# A nanobody against a Kitasatospora anti-sigma factor antagonist

The target is an anti-sigma factor antagonist from an unclassified Kitasatospora: MTGRASTGGLLAVSCSEERDGVVVCTVNGALDVQTAETLQGALRPRLAATPPPEVLAVDLRGVGFCDSTGLNALLLLRSEAERAGTSLRLAGVRPRVWRVLDTTETATMFAVHARAADIRPARTRSGAG

The starting binder is a nanobody, numbered sequentially along its chain: EVQLVESGGGLVQAGESLRLSCAASGSLSNVLREGWYRQPPGKQREGVAAILRNGRLVYAESVKGRFAISKANAKNTVYLQMNSLRPEDTAVYYCKVLMRGDAYWGQGTQVTVSS

Predicted starting complex, target first:
């Protein structure tokens, strides 16, 4: 992996190189008022790329806590991504974070995958016309 | 269910033009990106042109100035005008629509450019 890690003490973010239209950003730590700006600062440059990636996957395997501020940061990033033509997707959502998404009824606002490795930019139809 | 149907491919001579069409059927919601990809013989699929949700057009360097992407919203159809075709443009061309949680490919249309 050749991406740069973002360091803030409370949250670490490491983003991959783009492969097949997908950038994976792995997040470790808590998502809250103290870390929301770190998350946004790590992901926004990927959305500003020329051209932006088709998919920006946020791998949350290392995230055990998310409060309303953390959730709002994710929702804002999703809106920014969609404006730029990028699908922001979540992967590896742990049970405590999943509960936040479920109880706030925001889970359906994200495409959520069990693992980042499962993310594909498109369904492929069988092809021989 | 969304289906994408490409048309307009064929065999042409170098220097000629073709226009590809991609008609979408079914419900499209939250479309983020629409575009064309191609797979040359023996090579990986590569991006050709796309329309981003913010209206911006992007092109591969190899086709800038020769290809133009456009959309007819009333017909739910995306077009690729391919001018000044070269043998290296020979490929299966695929339409792709990227939505929030899904993406769809068409089945592809063959474009063959002879010298």

Every structure and outcome here comes from computational prediction of the interface, and none has been measured.

## CDR2 and the target's proline loop

In the starting binder, Val58 in CDR2 just grazes the target's Pro51, and Ala103 in CDR3 rests against the target's Ala122. Does Val58→Tyr/Ala103→Ser disrupt association with the target?

No, association is predicted to be promoted, and this mutant becomes the working design. Tyr58 lies along the target's Thr50, Pro51 and Pro52, while Ser103 keeps no lasting contact. The binder's Lys96 also closes in on the target's Glu54, and its Leu98 reaches the target's Ser87. Aromatic rings stack well on prolines, so tyrosine is the likelier contributor, though the two substitutions arrive together and neither can claim the credit.

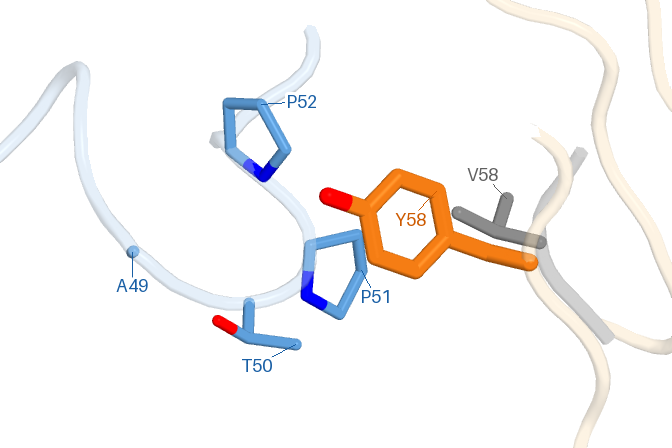
Val58→Tyr beside the target's Ala49, Thr50, Pro51 and Pro52, with the old side chain gray, the new one orange and target residues blue. Each close-up shows one of several predicted models, with close polar atoms joined by dashes; a bond that most other predictions lack is treated as absent in the text.

With the binder's Tyr58 covering the target's Thr50, Pro51 and Pro52, can you tell me whether Tyr58→Phe improves affinity?

No, predicted affinity drops, and tyrosine stays. Phenylalanine touches the same residues, so the contacts do not explain the loss. The missing hydroxyl may matter, perhaps by making the ring's edge more comfortable in water.

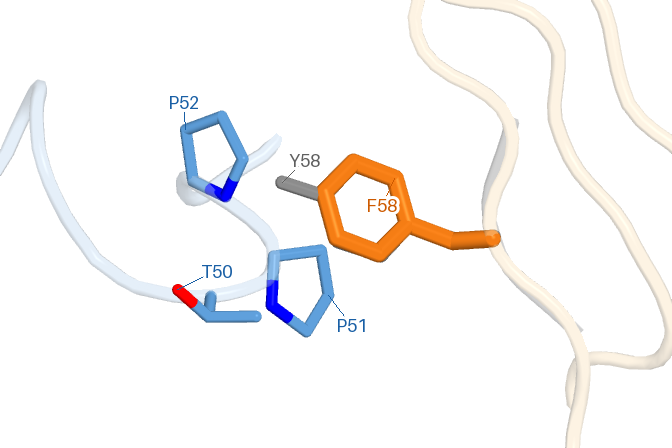
Tyr58→Phe near the target's Thr50, Pro51 and Pro52, with the old binder laid onto the new pose.

## The CDRs around the target's Glu54 and Glu82

The binder's Arg33, in CDR1, hydrogen-bonds to the target backbone at Pro52, Pro53 and Gly85 and leans on the target's Glu54. Leu98, in CDR3, touches the target's Glu54 and Ser87. What's the verdict on Arg33→Ile/Leu98→Val?

Very unfavourable, with much weaker predicted binding, so we keep both original residues. The mutant cannot be placed reliably on the target. Isoleucine has no side-chain hydrogen-bond donors and valine has less reach than leucine, so either could be responsible.

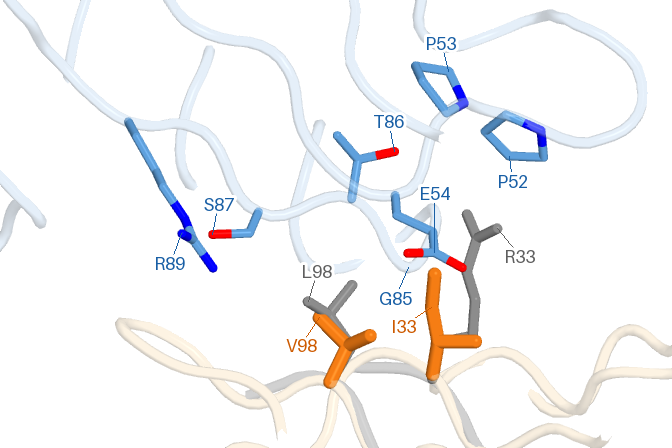
Arg33→Ile/Leu98→Val laid onto the earlier design's pose, near target residues including Pro52, Pro53, Glu54, Gly85 and Ser87.

Arg53 in CDR2 forms a salt bridge with Glu82 on a target helix, and Asp102 in CDR3 only brushes the target's Arg89. Is the nanobody a worse binder after Arg53→Phe/Asp102→Tyr?

Yes, it is predicted to bind far worse, and the mutant is dropped. Phe53 finds no stable partner, and Tyr102 merely skims the target's Arg89 and Ala122. Losing the salt bridge is a plausible cause, although the tyrosine may share the blame.

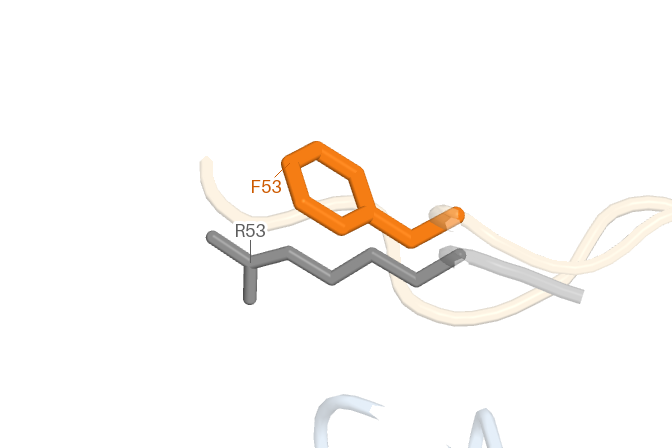
The Arg53→Phe site, with the old binder laid onto the new pose and no target residue close enough to draw.

Val31 in CDR1 has no persistent contact with the target, while the binder's Tyr58 lies along the target's Thr50, Pro51 and Pro52. Would you tag Val31→Ile/Tyr58→Asn as better, worse or a tie?

Worse, by a large predicted margin, so the working design stands. Ile31 stays clear of the target, Asn58 reaches only its Pro51, and the binder's Leu98 leaves the target's Ser87. A small amide probably cannot replace the ring's broad face, though isoleucine could also be disturbing CDR1.

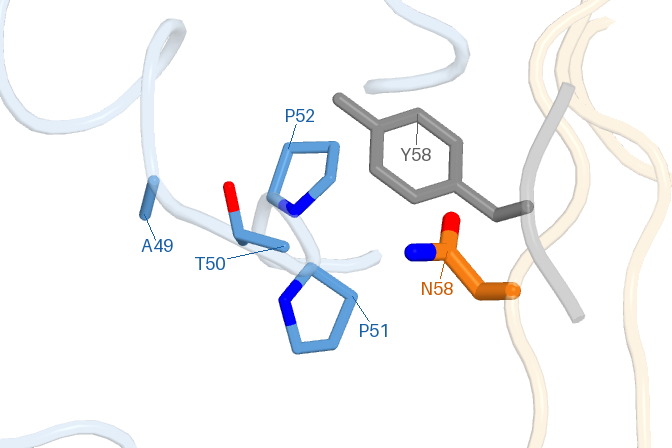
Tyr58→Asn beside the target's Ala49, Thr50, Pro51 and Pro52.

Leu32 in CDR1 nestles against the target's Glu82, Gly85 and Ser87, where a helix turns into a strand. Should we consider Leu32→Ser a downgrade?

Yes, a severe predicted downgrade, and leucine stays. No trustworthy arrangement of the complex emerges. Serine is small and polar, and probably leaves empty a space that leucine fills and shields from water.

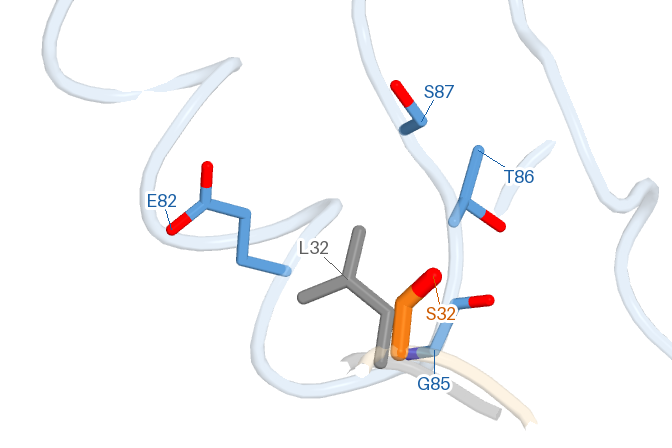
Leu32→Ser laid onto the earlier design's pose, near the target's Glu82, Gly85, Thr86 and Ser87.

Gly101 in CDR3 lightly touches the target's Arg89 and Ala111, and the binder's Tyr58 still covers the target's Thr50, Pro51 and Pro52. Does Tyr58→Leu/Gly101→Glu disrupt association?

Yes, association is predicted to weaken, and neither substitution is kept. Leu58 meets only the target's Pro51, and the binder's Leu98 loses the target's Ser87. Glu101 settles against the target's Ala111 without forming a salt bridge to nearby Arg89. Reduced coverage of the proline loop may account for the loss, but the two effects cannot be separated.

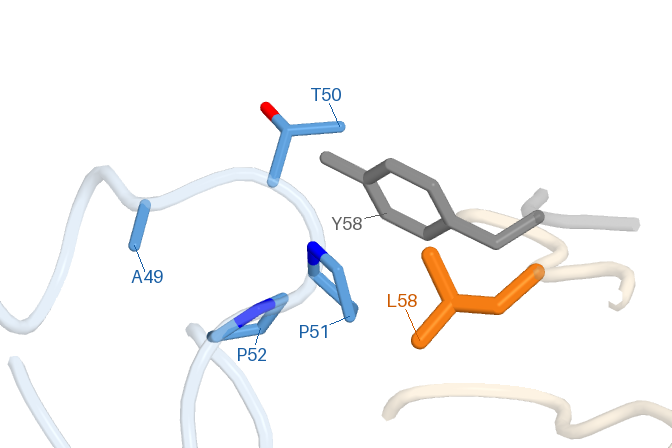
Tyr58→Leu beside the target's Ala49, Thr50, Pro51 and Pro52.

## CDR2, the target's helix end and their neighbours

The binder's Leu52, in CDR2, rests on the target's Pro52. Could you say whether Leu52→Met improves affinity?

Yes, predicted affinity improves, and this mutant becomes the working design. Met52 touches the target's Pro52, Ala84 and Gly85. Its neighbours draw closer too, with the binder's Arg33 pressing on the target's Gly85, and the binder's Arg53 on the target's Glu82 and Arg83. Methionine is unbranched and flexible, which probably lets it fit the end of the helix while the surrounding residues settle in.

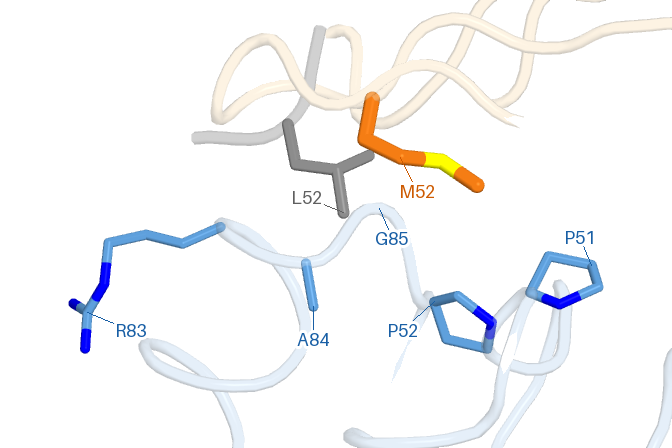
Leu52→Met among the target's Pro51, Pro52, Arg83, Ala84 and Gly85.

The binder's Arg33 now lies against the target's Glu54 and Gly85 and still hydrogen-bonds to the backbone of Pro52, Pro53 and Gly85. Met99 in CDR3 just brushes the target's Ser87. What's the verdict on Arg33→Gln/Met99→Phe?

Strongly unfavourable in the prediction, so the mutant is set aside. Its position on the target is left uncertain. Glutamine can donate hydrogen bonds, but it is shorter than arginine and uncharged, and may be unable to span the same backbone groups. Both mutants that remove Arg33 fare badly, though each carries a second substitution.

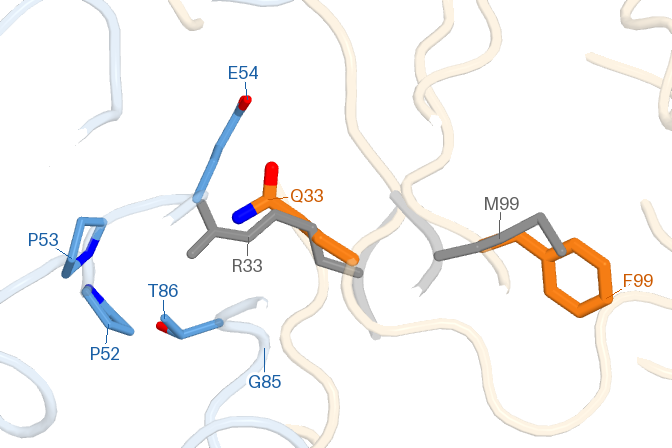
Arg33→Gln/Met99→Phe laid onto the earlier design's pose, near the target's Pro52, Pro53, Glu54, Gly85 and Thr86.

In CDR2, Met52 touches the target's Pro52, Ala84 and Gly85, and Tyr58 its Thr50, Pro51 and Pro52. Does Met52→Leu/Tyr58→Asn make a worse binder than the working design?

Yes, it is expected to bind much worse, and both residues stay as they are. The prediction gives no dependable complex whose contacts we could read. Undoing the methionine gain while removing the ring probably loosens CDR2 at both positions.

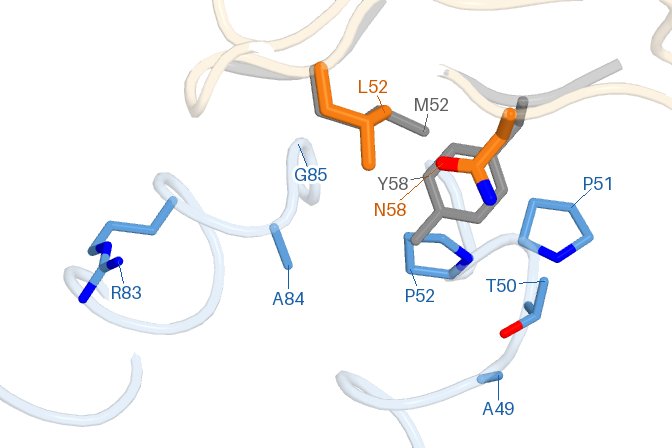
Met52→Leu/Tyr58→Asn near the target's Ala49 to Pro52 and Arg83 to Gly85.

## CDR3 and the loops beside it

The binder's Met99 has only a glancing contact with Ser87 on a target strand. Is Met99→Arg better, worse or a tie?

Better, as predicted binding goes, and the working design takes the arginine. Arg99 only skims the target's Ser87 and Arg89, but the binder's neighbouring Arg100 now reaches the target's Met109. The benefit may be indirect, through the way CDR3 sits, since Arg99's own contacts do not explain it.

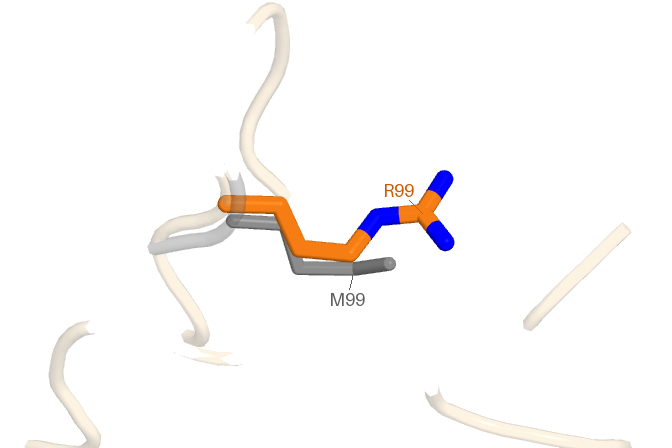
The Met99→Arg site, with no target residue close enough to draw.

The binder's Leu32 still sits against the target's Glu82, Gly85 and Ser87. Would Leu32→Phe count as a downgrade?

Yes, a large one in predicted binding, so leucine is retained. The mutant has no convincing placement on the target. Both the smaller serine and the larger phenylalanine fare badly, which suggests a snug site where size and shape matter as well as hydrophobicity.

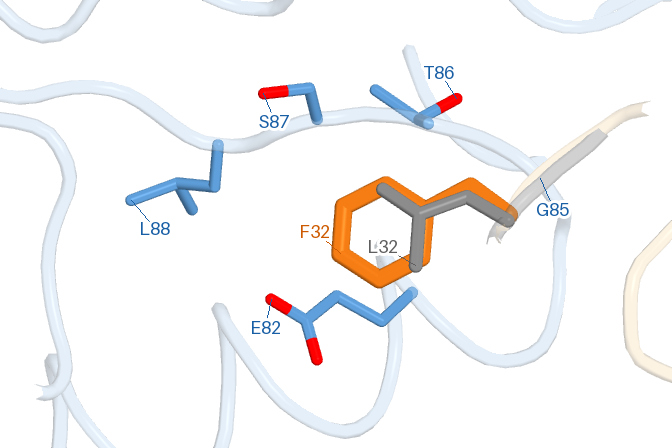
Leu32→Phe laid onto the earlier design's pose, near the target's Glu82 and Gly85 to Leu88.

In the working design, Met52 now rests on the target's Ala84 and Gly85, and Arg99 grazes its Ser87 and Arg89. Does Met52→Leu/Arg99→Lys disrupt association?

Yes, predicted association is badly disrupted, and the mutant is discarded. Leu52 touches the target's Pro52, Ala84 and Gly85, and Lys99 grazes the same residues as arginine. The losses lie nearby: the binder's Arg33 and Arg53 no longer press on the target's Gly85 and Glu82, respectively, and the binder's Asn54 loses a hydrogen bond to the backbone of the target's Arg83. This fits the idea that methionine helps its neighbours settle, although lysine may contribute to the loss.

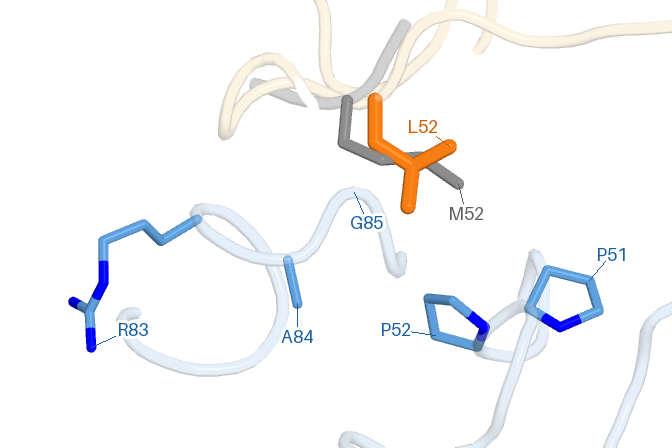
Met52→Leu among the target's Pro51, Pro52, Arg83, Ala84 and Gly85.

The binder's Tyr58 continues to cover the target's Thr50, Pro51 and Pro52. Can you tell me whether Tyr58→Asn, on its own, improves affinity?

No, computed affinity drops, and we keep tyrosine. Asn58 meets only the target's Pro51, and the binder's Arg100 loses the target's Met109. Here the cost belongs to position 58 alone. Asparagine offers polarity without a ring and phenylalanine a ring without polarity, so the site seems to favour having both.

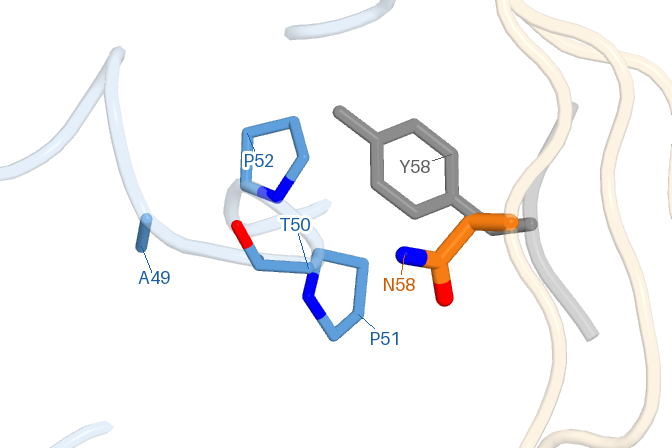
Tyr58→Asn beside the target's Ala49, Thr50, Pro51 and Pro52.

In CDR3, Gly101 lightly touches the target's Ser87, Arg89 and Ala111, and Asp102 brushes its Arg89. What's the verdict on Gly101→Asp/Asp102→Tyr?

Unfavourable, with weaker predicted binding, so neither is adopted. Asp101 only skims the target's Arg89 and Ala111, Tyr102 has no lasting partner, and the binder's Arg100 again leaves the target's Met109. Moving the negative charge along the loop creates no salt bridge, and the pair may shift CDR3.

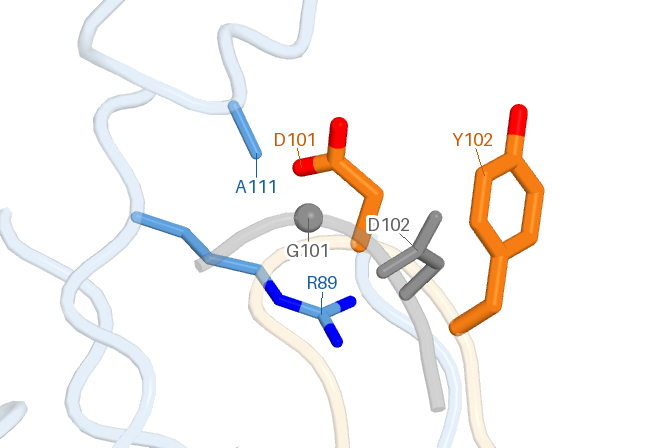
Gly101→Asp/Asp102→Tyr near the target's Arg89 and Ala111.

The binder's Leu98 lies against the target's Glu54. Is the nanobody a worse binder after Leu98→His?

Yes, it is predicted to bind far worse, and leucine stays. His98 keeps the contact with the target's Glu54 and adds a hydrogen bond to its backbone. The binder's Trp105 gains the target's Thr124, while its Arg100 loses the target's Met109. A new hydrogen bond guarantees nothing: burying a polar ring may cost more than the bond returns.

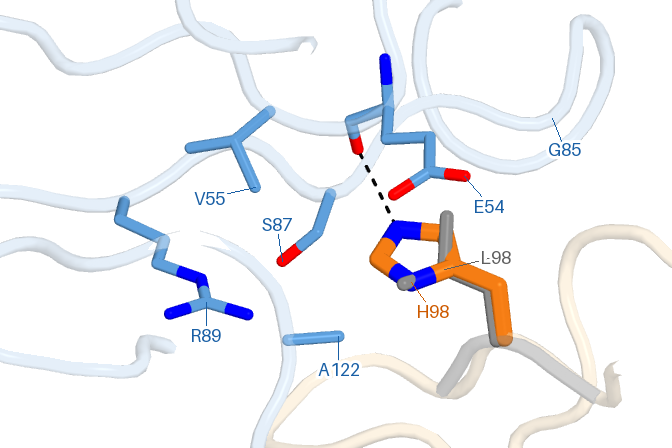
Leu98→His near target residues including Glu54, Val55, Gly85 and Ser87, with the old binder laid onto the new pose.

The binder's Gly101 still has only faint contacts with the target's Ser87, Arg89 and Ala111. How would you tag Gly101→Ala: better, worse or a tie?

A tie in predicted binding, so the working design keeps glycine. Ala101 grazes the target's Arg89 and Ala111. There seems to be room for a methyl group, but little for it to grip.

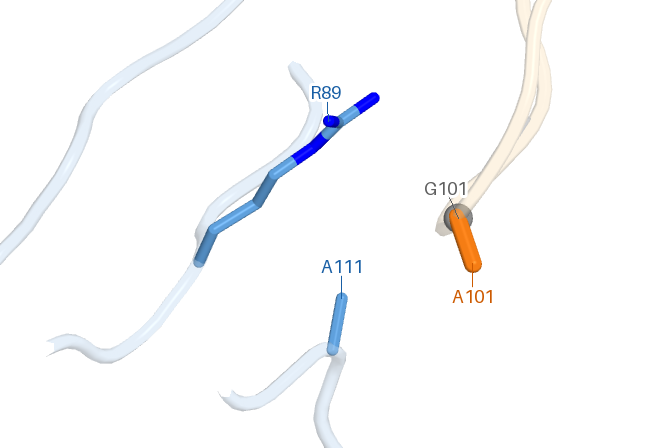
Gly101→Ala near the target's Arg89 and Ala111.

The binder's Met52 sits on the target's Ala84 and Gly85. Should Met52→Phe be considered a downgrade?

Yes, a steep predicted downgrade, and methionine remains. Phe52 touches the target's Pro52 and Gly85 but misses Ala84. The binder's Tyr58 loses the target's Pro52, and its Arg100 loses the target's Met109. The rigid ring probably crowds a space to which methionine can adapt.

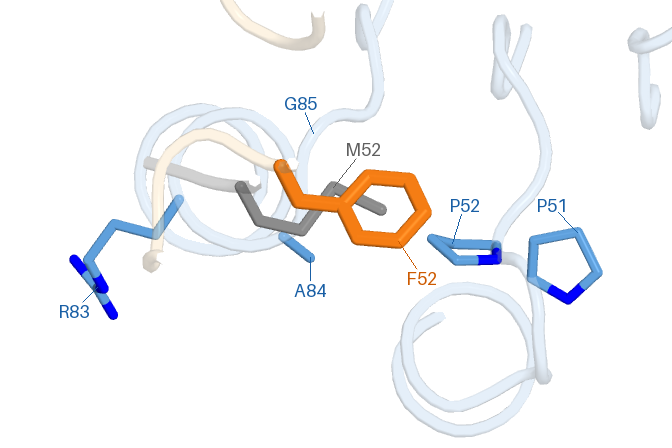
Met52→Phe among the target's Pro51, Pro52, Arg83, Ala84 and Gly85.

## The whole interface

The best design carries Leu52→Met/Val58→Tyr/Met99→Arg/Ala103→Ser. It is predicted to bind far better than the starting nanobody, and its interface is modelled with confidence.

Its sequence is: EVQLVESGGGLVQAGESLRLSCAASGSLSNVLREGWYRQPPGKQREGVAAIMRNGRLYYAESVKGRFAISKANAKNTVYLQMNSLRPEDTAVYYCKVLRRGDSYWGQGTQVTVSS

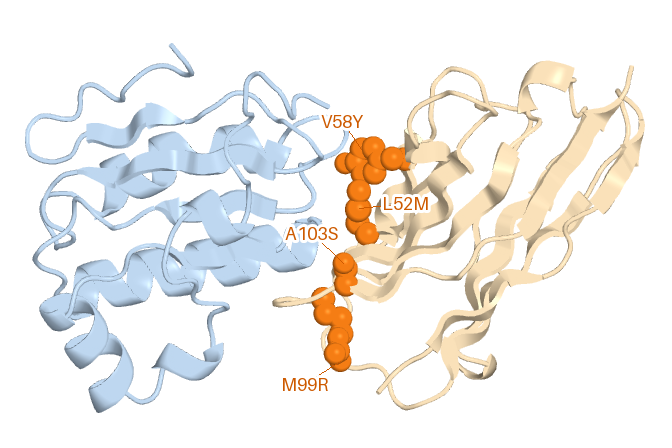
The final complex, with the target pale blue, the binder pale orange and the side chains that differ from the start as orange spheres.

What does this target want from a binder? The predictions favour closely fitted hydrophobic side chains: leucine at binder position 32 against the target's helix-to-strand turn, flexible methionine at 52 on the helix end, and leucine at 98 beside the target's Glu54. At binder position 58 they favour tyrosine, lying along the target's proline loop.

Polar contacts surround these. The binder's Arg33 holds the target backbone at Pro52, Pro53 and Gly85, its Arg53 and Arg100 pair with the target's Glu82, and its Asn54 bonds to the backbone of the target's Arg83. The binder's Tyr37 and Lys96 engage the target's Glu54, and Arg100 also makes backbone hydrogen bonds with the target's Ser87 and Arg89. None of these binder residues is tested alone, so the case for them rests mainly on the modelled contacts. Arginine is favoured over methionine at binder position 99, apparently indirectly, and glycine and alanine do equally well at 101.

In the binder, the predictions argue against serine or phenylalanine at 32, leucine or phenylalanine at 52, histidine at 98 and replacing Tyr58. On the weaker evidence of paired substitutions, they also discourage removing Arg33 or Arg53, or putting an acid at 101.